Q: A phenylalanine sits on a surface loop of ferrous iron transport protein A from Clostridium, and an antibody Fv is designed against the site around it.

The target sequence: MGGIPLTFLNIGEKGIVEIIEGSDTITKRLYEMGINKGSNIEIVKNDFGPLIVSLTGSRIAISKGLAQKILINKR

The starting Fv: VH: QVQLVQSGAEVRKPGASVTVSCKTSGYTFTGYNIVWVRQAPGQGLEWMGVIEPDNGKTYFAQKFKGRVTLTRDTSTSTVFMELSSLRSDDTAIYYCARVKKIPLPLMDYEAIAFWGQGTLVTVSS VL: DIVMTQSPLSLPVTPGEAASISCRSSQSLLTPLGDNFLDWYLQKPGQSPQLLIYLASRRHTGVPHRFSGSGSGTEFTLKISRVEAEDVGVYYCMQSLLKYTFGQGTKVEIK

Computed backbone of the complex, before any changes:
Amino acid sequence: MGGIPLTFLNIGEKGIVEIIEGSDTITKRLYEMGINKGSNIEIVKNDFGPLIVSLTGSRIAISKGLAQKILINKR
Amino acid sequence: QVQLVQSGAEVRKPGASVTVSCKTSGYTFTGYNIVWVRQAPGQGLEWMGVIEPDNGKTYFAQKFKGRVTLTRDTSTSTVFMELSSLRSDDTAIYYCARVKKIPLPLMDYEAIAFWGQGTLVTVSS
Amino acid sequence: DIVMTQSPLSLPVTPGEAASISCRSSQSLLTPLGDNFLDWYLQKPGQSPQLLIYLASRRHTGVPHRFSGSGSGTEFTLKISRVEAEDVGVYYCMQSLLKYTFGQGTKVEIK
């Protein structure tokens, strides 16, 4: 019930990270990039290839397989 | 070895449609995206679109939305590009190409590494 | 859209000389993990394009070491340390961060 996969957002849509359902290694790597519970994420690209998101002006490329494990509350 | 073999040259009149085929071999067809790029005579390379062969999803440069259709046939490992409402400035060599994947920590990078031989489409009245 | 601008557009060289081609993007191609989403292609006369460099600086399989890529963010360079006759053709940079955009091309030819 807590959020939807990040991959469900379209270009320009925004969300707040609720939970990350990945391994400790993946979760730690995402945290180092600024992606954790409470992070504000905007979709910049969600077409072919990786998902591109924006956090605080930086653009991060994430595989769709990993992004589907990032659950967000759509704003 | 990866191969992309395109159909032969085509001549069309303005207003018609053309379809270029791209038959692939030497790899698992559904595992890699196919990119379409064209090149008008004496001009540079222009990206047209991408098809994901596993699910059939397509993505286009804004310039070509509404006129280009990409489809695939998984049973023959073939991709098709159809361009409609042809104009004389659509005269170009059309290329299909396959990406290669390079692992990075959060994703696989895709570089356009394997190119078909090109198909000349001439649009003239 | 991200605009890619190459210079020079025409580059006559003598075999054995070094050559340098610049590529500028209208937006940064650098990710926080340090990767630049910029590739280089060569199209020899009468041939399909071929990948030379990906991720700004990594040589594609079989590409001679005289080709090197450098740069970051919005400015990138392809260098050929000693141009050979087989290196003639048109060189393109391409950004892959937001879909695909090619530069205008740089024609390298023997003078």

How do they meet?

A: That residue, target Phe48, lies against heavy Trp47, Val50 and Tyr59 and light Lys99 and Tyr100, numbering sequentially along each chain. CDR-H3 and CDR-L1 cover the target strand from Arg59 to Ile62 and nearby helices. All structures and binding effects here are computed predictions, not measurements. The best design so far is the template for each variant.

Q: Light Leu33 rests on target Met33, and light Tyr100 on target Phe48. Is predicted binding lost with light L33G and Y100F together?

A: Yes, it declines sharply, and no reliable complex emerges. Glycine removes a hydrophobic side chain and loosens the loop, while phenylalanine lacks tyrosine's hydroxyl. Either could be responsible.

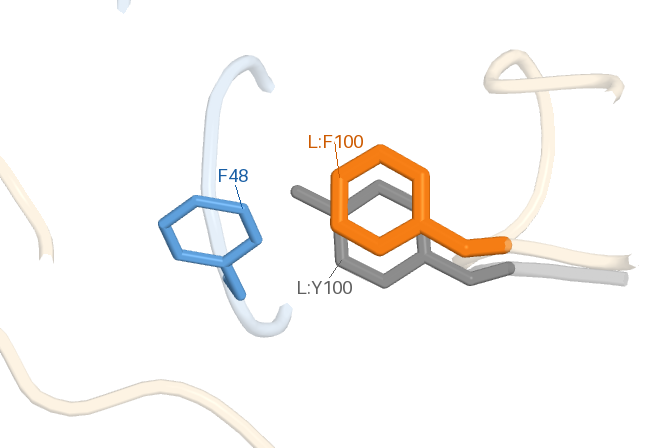
Light Y100F beside target Phe48, with the old side chain gray, the new one orange and target residues blue. Throughout, dashed lines are the polar contacts of just the one model drawn; a bond that most other predictions lack is treated as absent in the text.

Q: Heavy Met107 lies across target Pro50, Ala61, Ile62 and Ser63. Would the M107F variant be expected to bind less well than the template?

A: No, better, and it becomes the template. Phenylalanine covers the same residues, although light Phe37 eases away from target Ala61. A flat, rigid ring probably suits this patch better than a flexible chain.

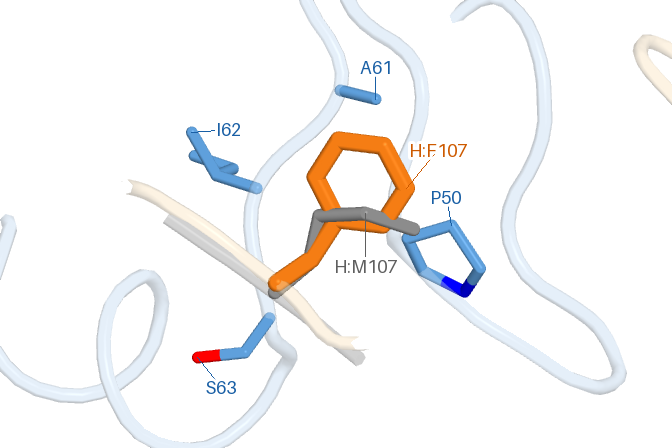
Heavy M107F with target Pro50, Ala61, Ile62 and Ser63.

Q: Light Phe37 now only grazes target Ala61. Describe how the F37V variant binds in the prediction.

A: Far more weakly than the template, with no dependable pose. So small a contact does not explain that; the ring may support the surrounding binder loops.

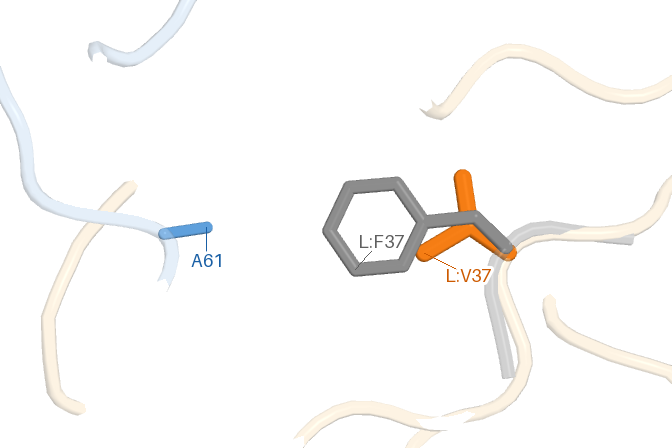
Light F37V near target Ala61.

Q: Heavy Leu106 contacts target Arg29 and Leu66, and its backbone hydrogen-bonds to that of target Ser63. Is L106I likely to harm binding?

A: Yes, it is predicted to be harmful. Isoleucine keeps those interactions and reaches target Met33, which light Pro32 stops packing against. Branching next to the backbone may fit less comfortably here.

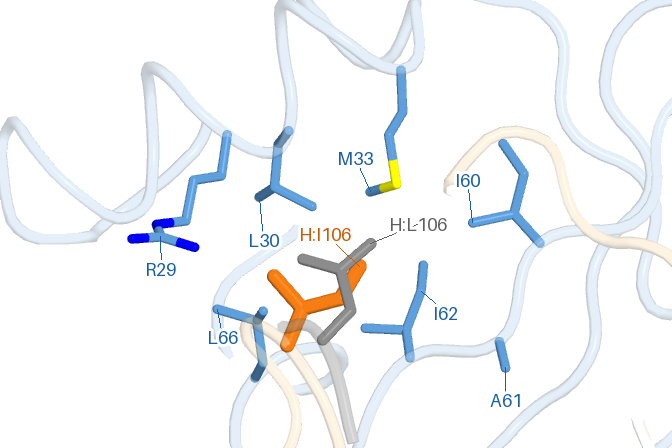
Heavy L106I among target Arg29, Met33, Leu66 and their neighbors.

Q: Heavy Tyr59 lies against target Asp47 and Phe48, and light Gln27 hydrogen-bonds to target Arg59. Is modelled binding lost with heavy Y59M plus light Q27P?

A: Yes, it falls steeply, and the Fv has no convincing placement. Methionine gives up an aromatic face, while proline removes a polar side chain and constrains the backbone. Their effects cannot be separated.

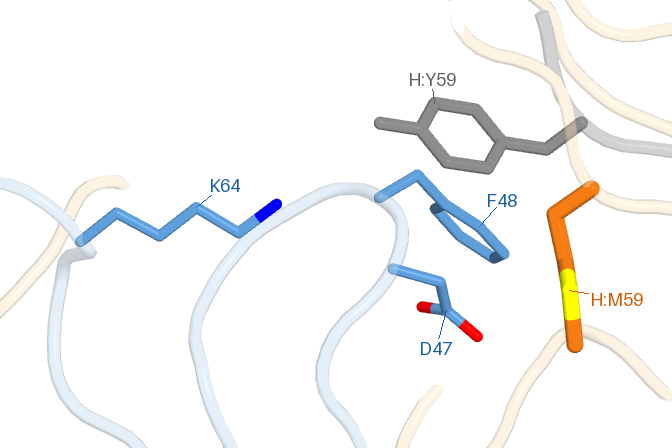
Heavy Y59M with target Asp47, Phe48 and Lys64.

Q: Heavy Val50 touches target Phe48, and light Thr31 skims target Arg59. Would heavy V50A with light T31Y be expected to bind less well?

A: Yes, less well. Light Tyr31 packs against target Ile60 and Ala61 and hydrogen-bonds to the latter's backbone, but light Gln27 loses its bond to target Arg59. Heavy Ala50 still meets target Phe48, which heavy Trp47 leaves and heavy Asn33 joins. These rearrangements may outweigh the gains, though neither substitution is isolated.

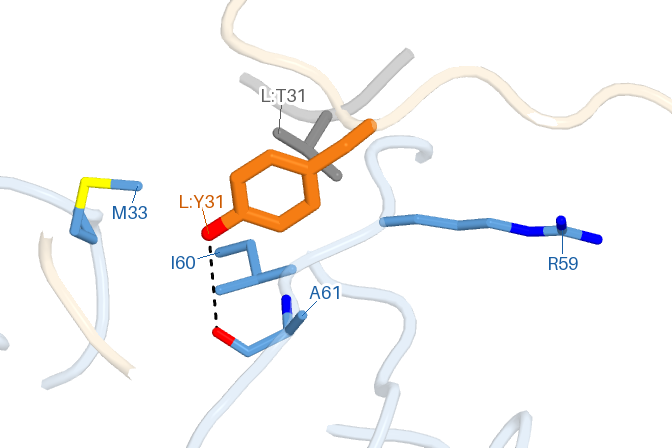
Light T31Y with target Met33, Arg59, Ile60 and Ala61.

Q: Heavy Pro105 brushes target Arg29, while heavy Leu106 packs against target Arg29 and Leu66. Describe the predicted binding with heavy P105A and L106N.

A: It is much weaker than the template's. Heavy Ala105 gains a backbone hydrogen bond to target Arg29. Heavy Asn106 keeps the bond to target Ser63 but trades leucine's packing partners for target Met33. A polar amide in hydrophobic surroundings is a plausible cost, as is a looser loop.

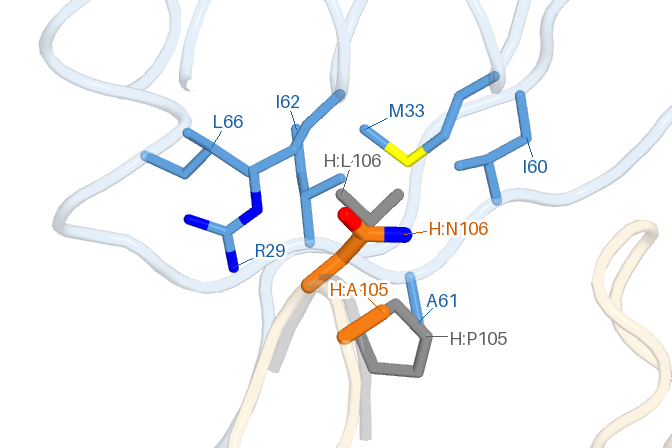
Heavy P105A and L106N near target Arg29, Met33 and Leu66.

Q: Light Thr31 has only its faint contact with target Arg59. Is T31V likely to be harmful?

A: No, it is predicted to help, and is carried forward. Valine packs against target Ile60 and Ala61, and light Leu97 settles against target Ile52. Replacing a hydroxyl with a methyl preserves the shape and probably suits these nonpolar neighbors.

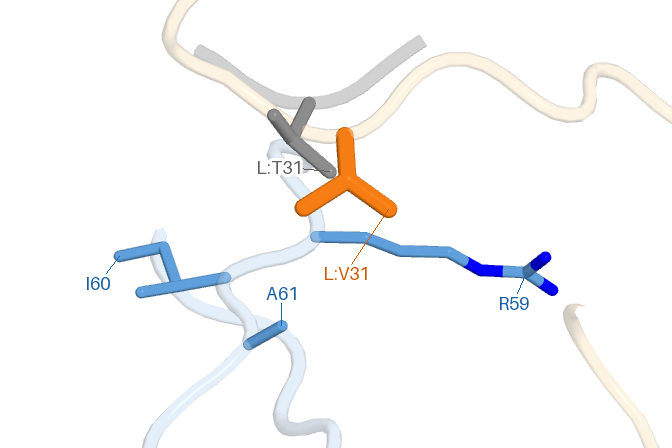
Light T31V with target Arg59, Ile60 and Ala61.

Q: Heavy Phe107 spans target Pro50, Ala61, Ile62 and Ser63. Is predicted binding lost with F107S?

A: Yes, it declines. Serine hydrogen-bonds to the backbone of target Ala61 and still touches Ile62 and Ser63, but leaves Pro50 uncovered. Light Val31 also loses target Ala61. The new bond apparently cannot replace the ring's broad coverage.

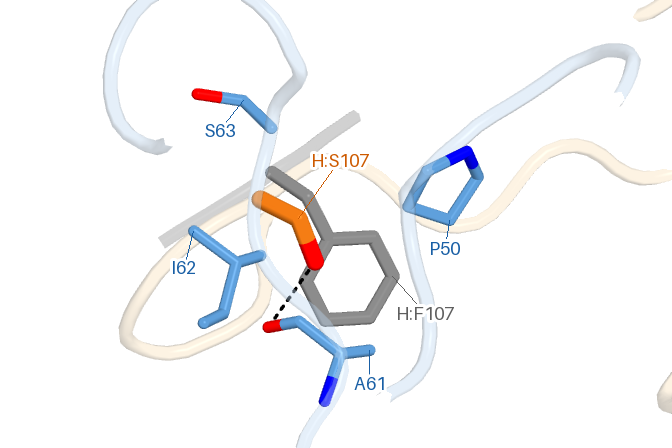
Heavy F107S with target Pro50, Ala61, Ile62 and Ser63.

Q: Light Leu97 rests on target Ile52. Would the L97A variant be expected to bind less well?

A: Yes, far less well. Alanine scarcely reaches target Lys45 and Ile52. Light Gln27 loses its bond to target Arg59, though the backbone of light Ser28 gains one, and light Lys99 leaves target Asp47. The cost may reflect this wider shift in this template as much as the smaller side chain.

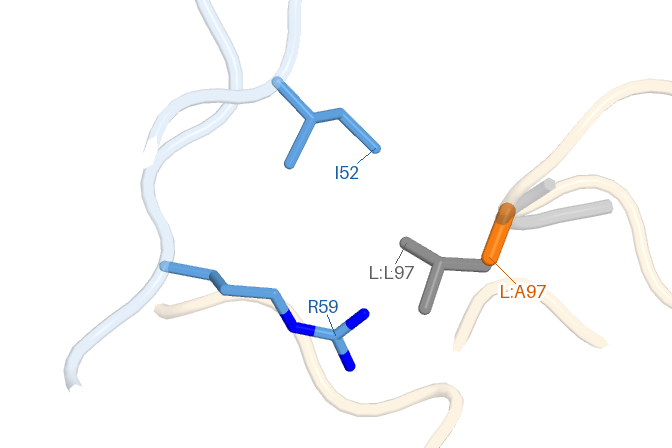
Light L97A with target Ile52 and Arg59.

Q: Light Gln27 hydrogen-bonds to target Arg59. Describe how the Q27L variant binds in the model.

A: More weakly than the template. Leucine cannot make that bond and hardly meets the arginine. The backbone of light Ser28 bonds to it instead, and light Lys99 leaves target Asp47. A polar side chain seems better suited beside this charge.

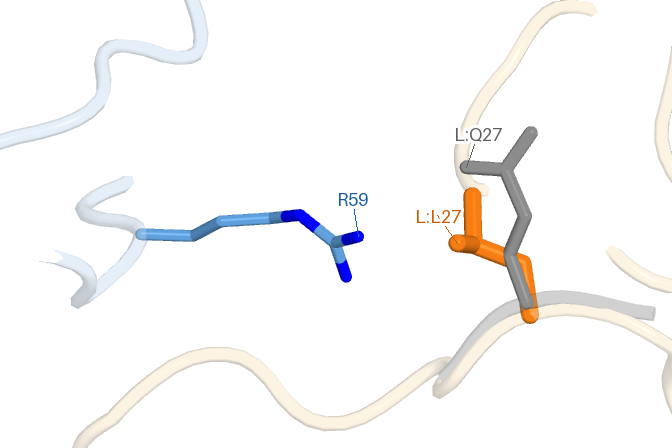
Light Q27L beside target Arg59.

Q: Heavy Val50 sits against target Phe48. Is V50F likely to be harmful?

A: Yes, predicted binding weakens. The new ring still touches target Phe48, so the contacts offer no explanation. It may crowd a space already lined with aromatic residues.

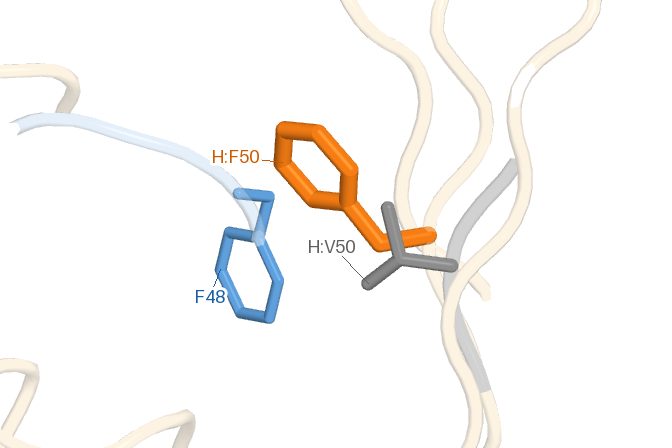
Heavy V50F beside target Phe48.

Q: Heavy Pro105 lightly touches target Arg29, and light Pro32 grazes target Met33 and Arg59. Is predicted binding lost with heavy P105E and light P32K?

A: No, it is gained, and both enter the template. Heavy Glu105 forms a salt bridge with target Arg29. Light Lys32 packs against target Met33 and Ile60, hydrogen-bonds to the Met33 backbone, and pairs backbone to backbone with target Arg59, using an NH that proline lacks. Some packing on target Arg29, Lys45 and Asp47 disappears elsewhere. Either substitution, or both, could supply the benefit.

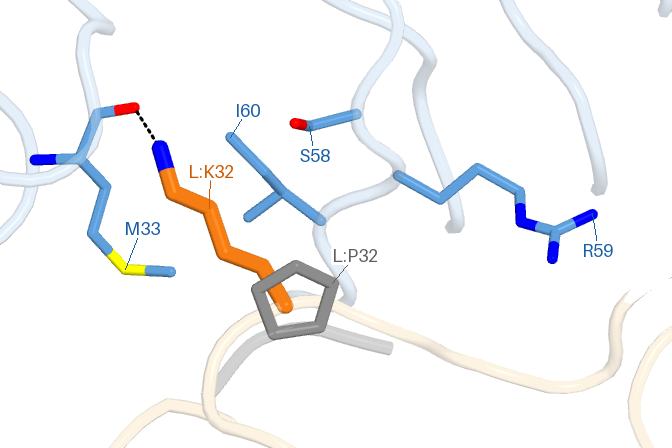
Light P32K with target Met33, Ser58, Arg59 and Ile60.

Q: Heavy Asp108 just reaches target Pro50. Would the D108E variant be expected to bind less well?

A: No, about as well, so the template stands. Glutamate keeps the charge and the same marginal contact, so its extra length probably has little to act on.

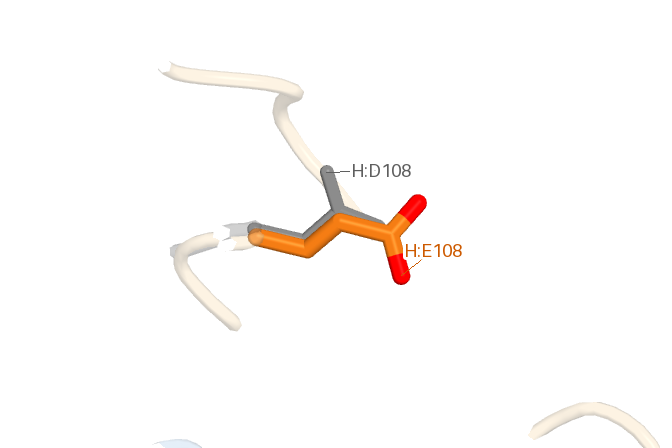
Heavy D108E, with no target residue close enough to be drawn.

Q: Heavy Phe107 covers target Pro50, Ala61, Ile62 and Ser63. Describe the predicted binding of F107Y.

A: It roughly matches the template's, and phenylalanine stays. Tyrosine covers the same residues without a new hydrogen bond, suggesting that the ring does the work.

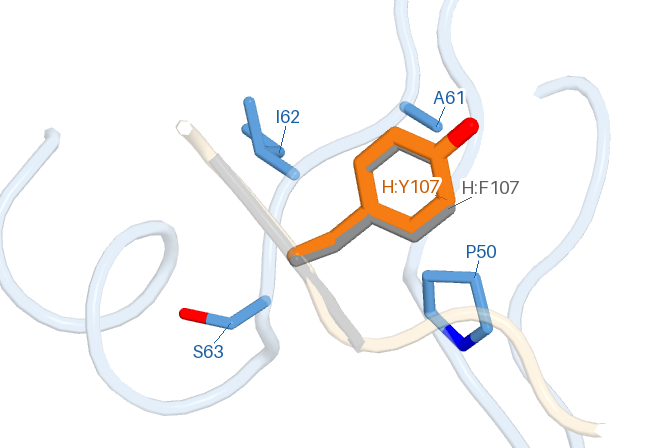
Heavy F107Y with target Pro50, Ala61, Ile62 and Ser63.

Q: Heavy Tyr59 contacts target Asp47 and Phe48, and heavy Leu106 now nestles among target Met33, Ile62 and Leu66. Are heavy Y59M and L106T together likely to be harmful?

A: Yes, the prediction is worse. Methionine keeps tyrosine's partners, though light Lys99 loses target Phe48. Threonine retains the bond to target Ser63, adds one to the target Ala61 backbone, and exchanges target Met33 for Arg29. Every variant replacing heavy Leu106 has fared worse, hinting that its shape matters, but methionine may share the blame here.

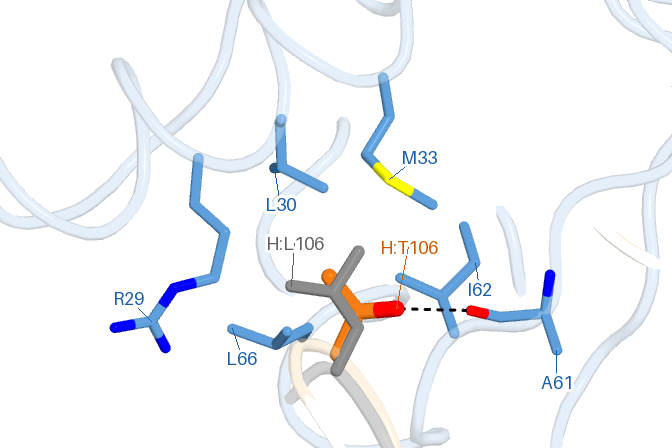
Heavy L106T among target Arg29, Met33, Ala61, Ile62 and Leu66.

Q: Light Leu97 lies against target Ile52. Is modelled binding lost with L97I?

A: No, it is preserved, and the template is unchanged. Isoleucine keeps target Ile52 and also reaches target Arg59, with no evident benefit. This spot seems to accept either shape.

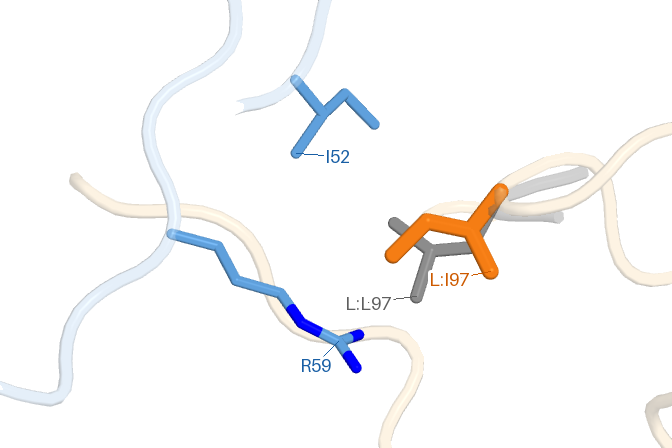
Light L97I with target Ile52 and Arg59.

Q: Would L97S, replacing that same light leucine on target Ile52, be expected to bind less well?

A: No, about as well, and it is not adopted. Serine only skims target Lys45, Ile52 and Arg59. Among other shifts, light Val31 moves from target Ile60 to Ile52, light Phe37 meets target Pro50, and the light Lys99 backbone bonds to target Asp47. These may compensate. Alanine fared badly in an earlier template, so size alone cannot explain this position.

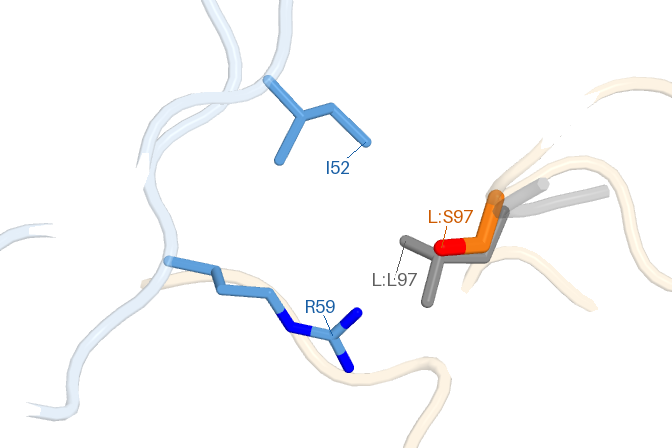
Light L97S with target Ile52 and Arg59.

Q: Which design is best overall?

A: The one carrying heavy P105E and M107F with light T31V and P32K. It has a confidently modelled interface and is predicted to bind far better than the starting Fv.

Its sequence: VH: QVQLVQSGAEVRKPGASVTVSCKTSGYTFTGYNIVWVRQAPGQGLEWMGVIEPDNGKTYFAQKFKGRVTLTRDTSTSTVFMELSSLRSDDTAIYYCARVKKIPLELFDYEAIAFWGQGTLVTVSS VL: DIVMTQSPLSLPVTPGEAASISCRSSQSLLVKLGDNFLDWYLQKPGQSPQLLIYLASRRHTGVPHRFSGSGSGTEFTLKISRVEAEDVGVYYCMQSLLKYTFGQGTKVEIK

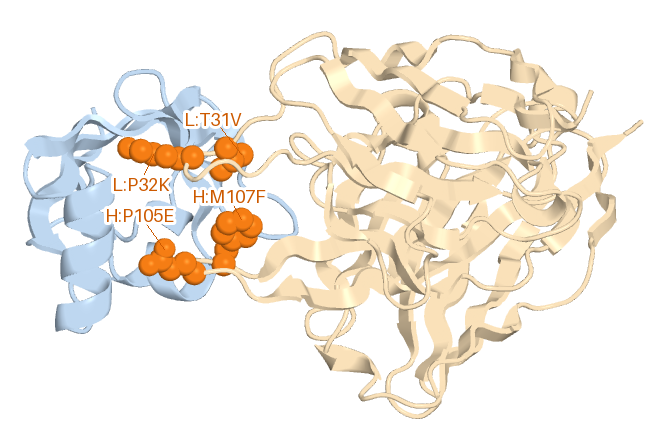
The whole final complex, with the target pale blue, the binder pale orange and side chains that differ from the start as orange spheres.

Q: What does this target want from a binder?

A: The predictions favor nonpolar coverage of its strand, with polar partners for the flanking arginines. That means an aromatic ring at heavy 107 over target Pro50 and Ala61 to Ser63, leucine at heavy 106 with its backbone bonded to target Ser63, and valine at light 31 against target Ile60 and Ala61. Glutamate at heavy 105, facing target Arg29, and lysine at light 32, engaging target Met33 and Arg59, are favored as a pair.

Around target Phe48, the favored lining remains heavy Trp47, Val50 and Tyr59 with light Lys99 and Tyr100. Light Phe37 and the polar light Gln27 are worth keeping. Heavy 108 accepts either acid, and light 97 tolerates isoleucine or serine in the final design.

The predictions argue against serine at heavy 107, isoleucine at heavy 106, a bulky ring at heavy 50, valine at light 37, leucine at light 27 and, at least in an earlier template, alanine at light 97. They also caution against trading hydrophobic coverage for an extra hydrogen bond.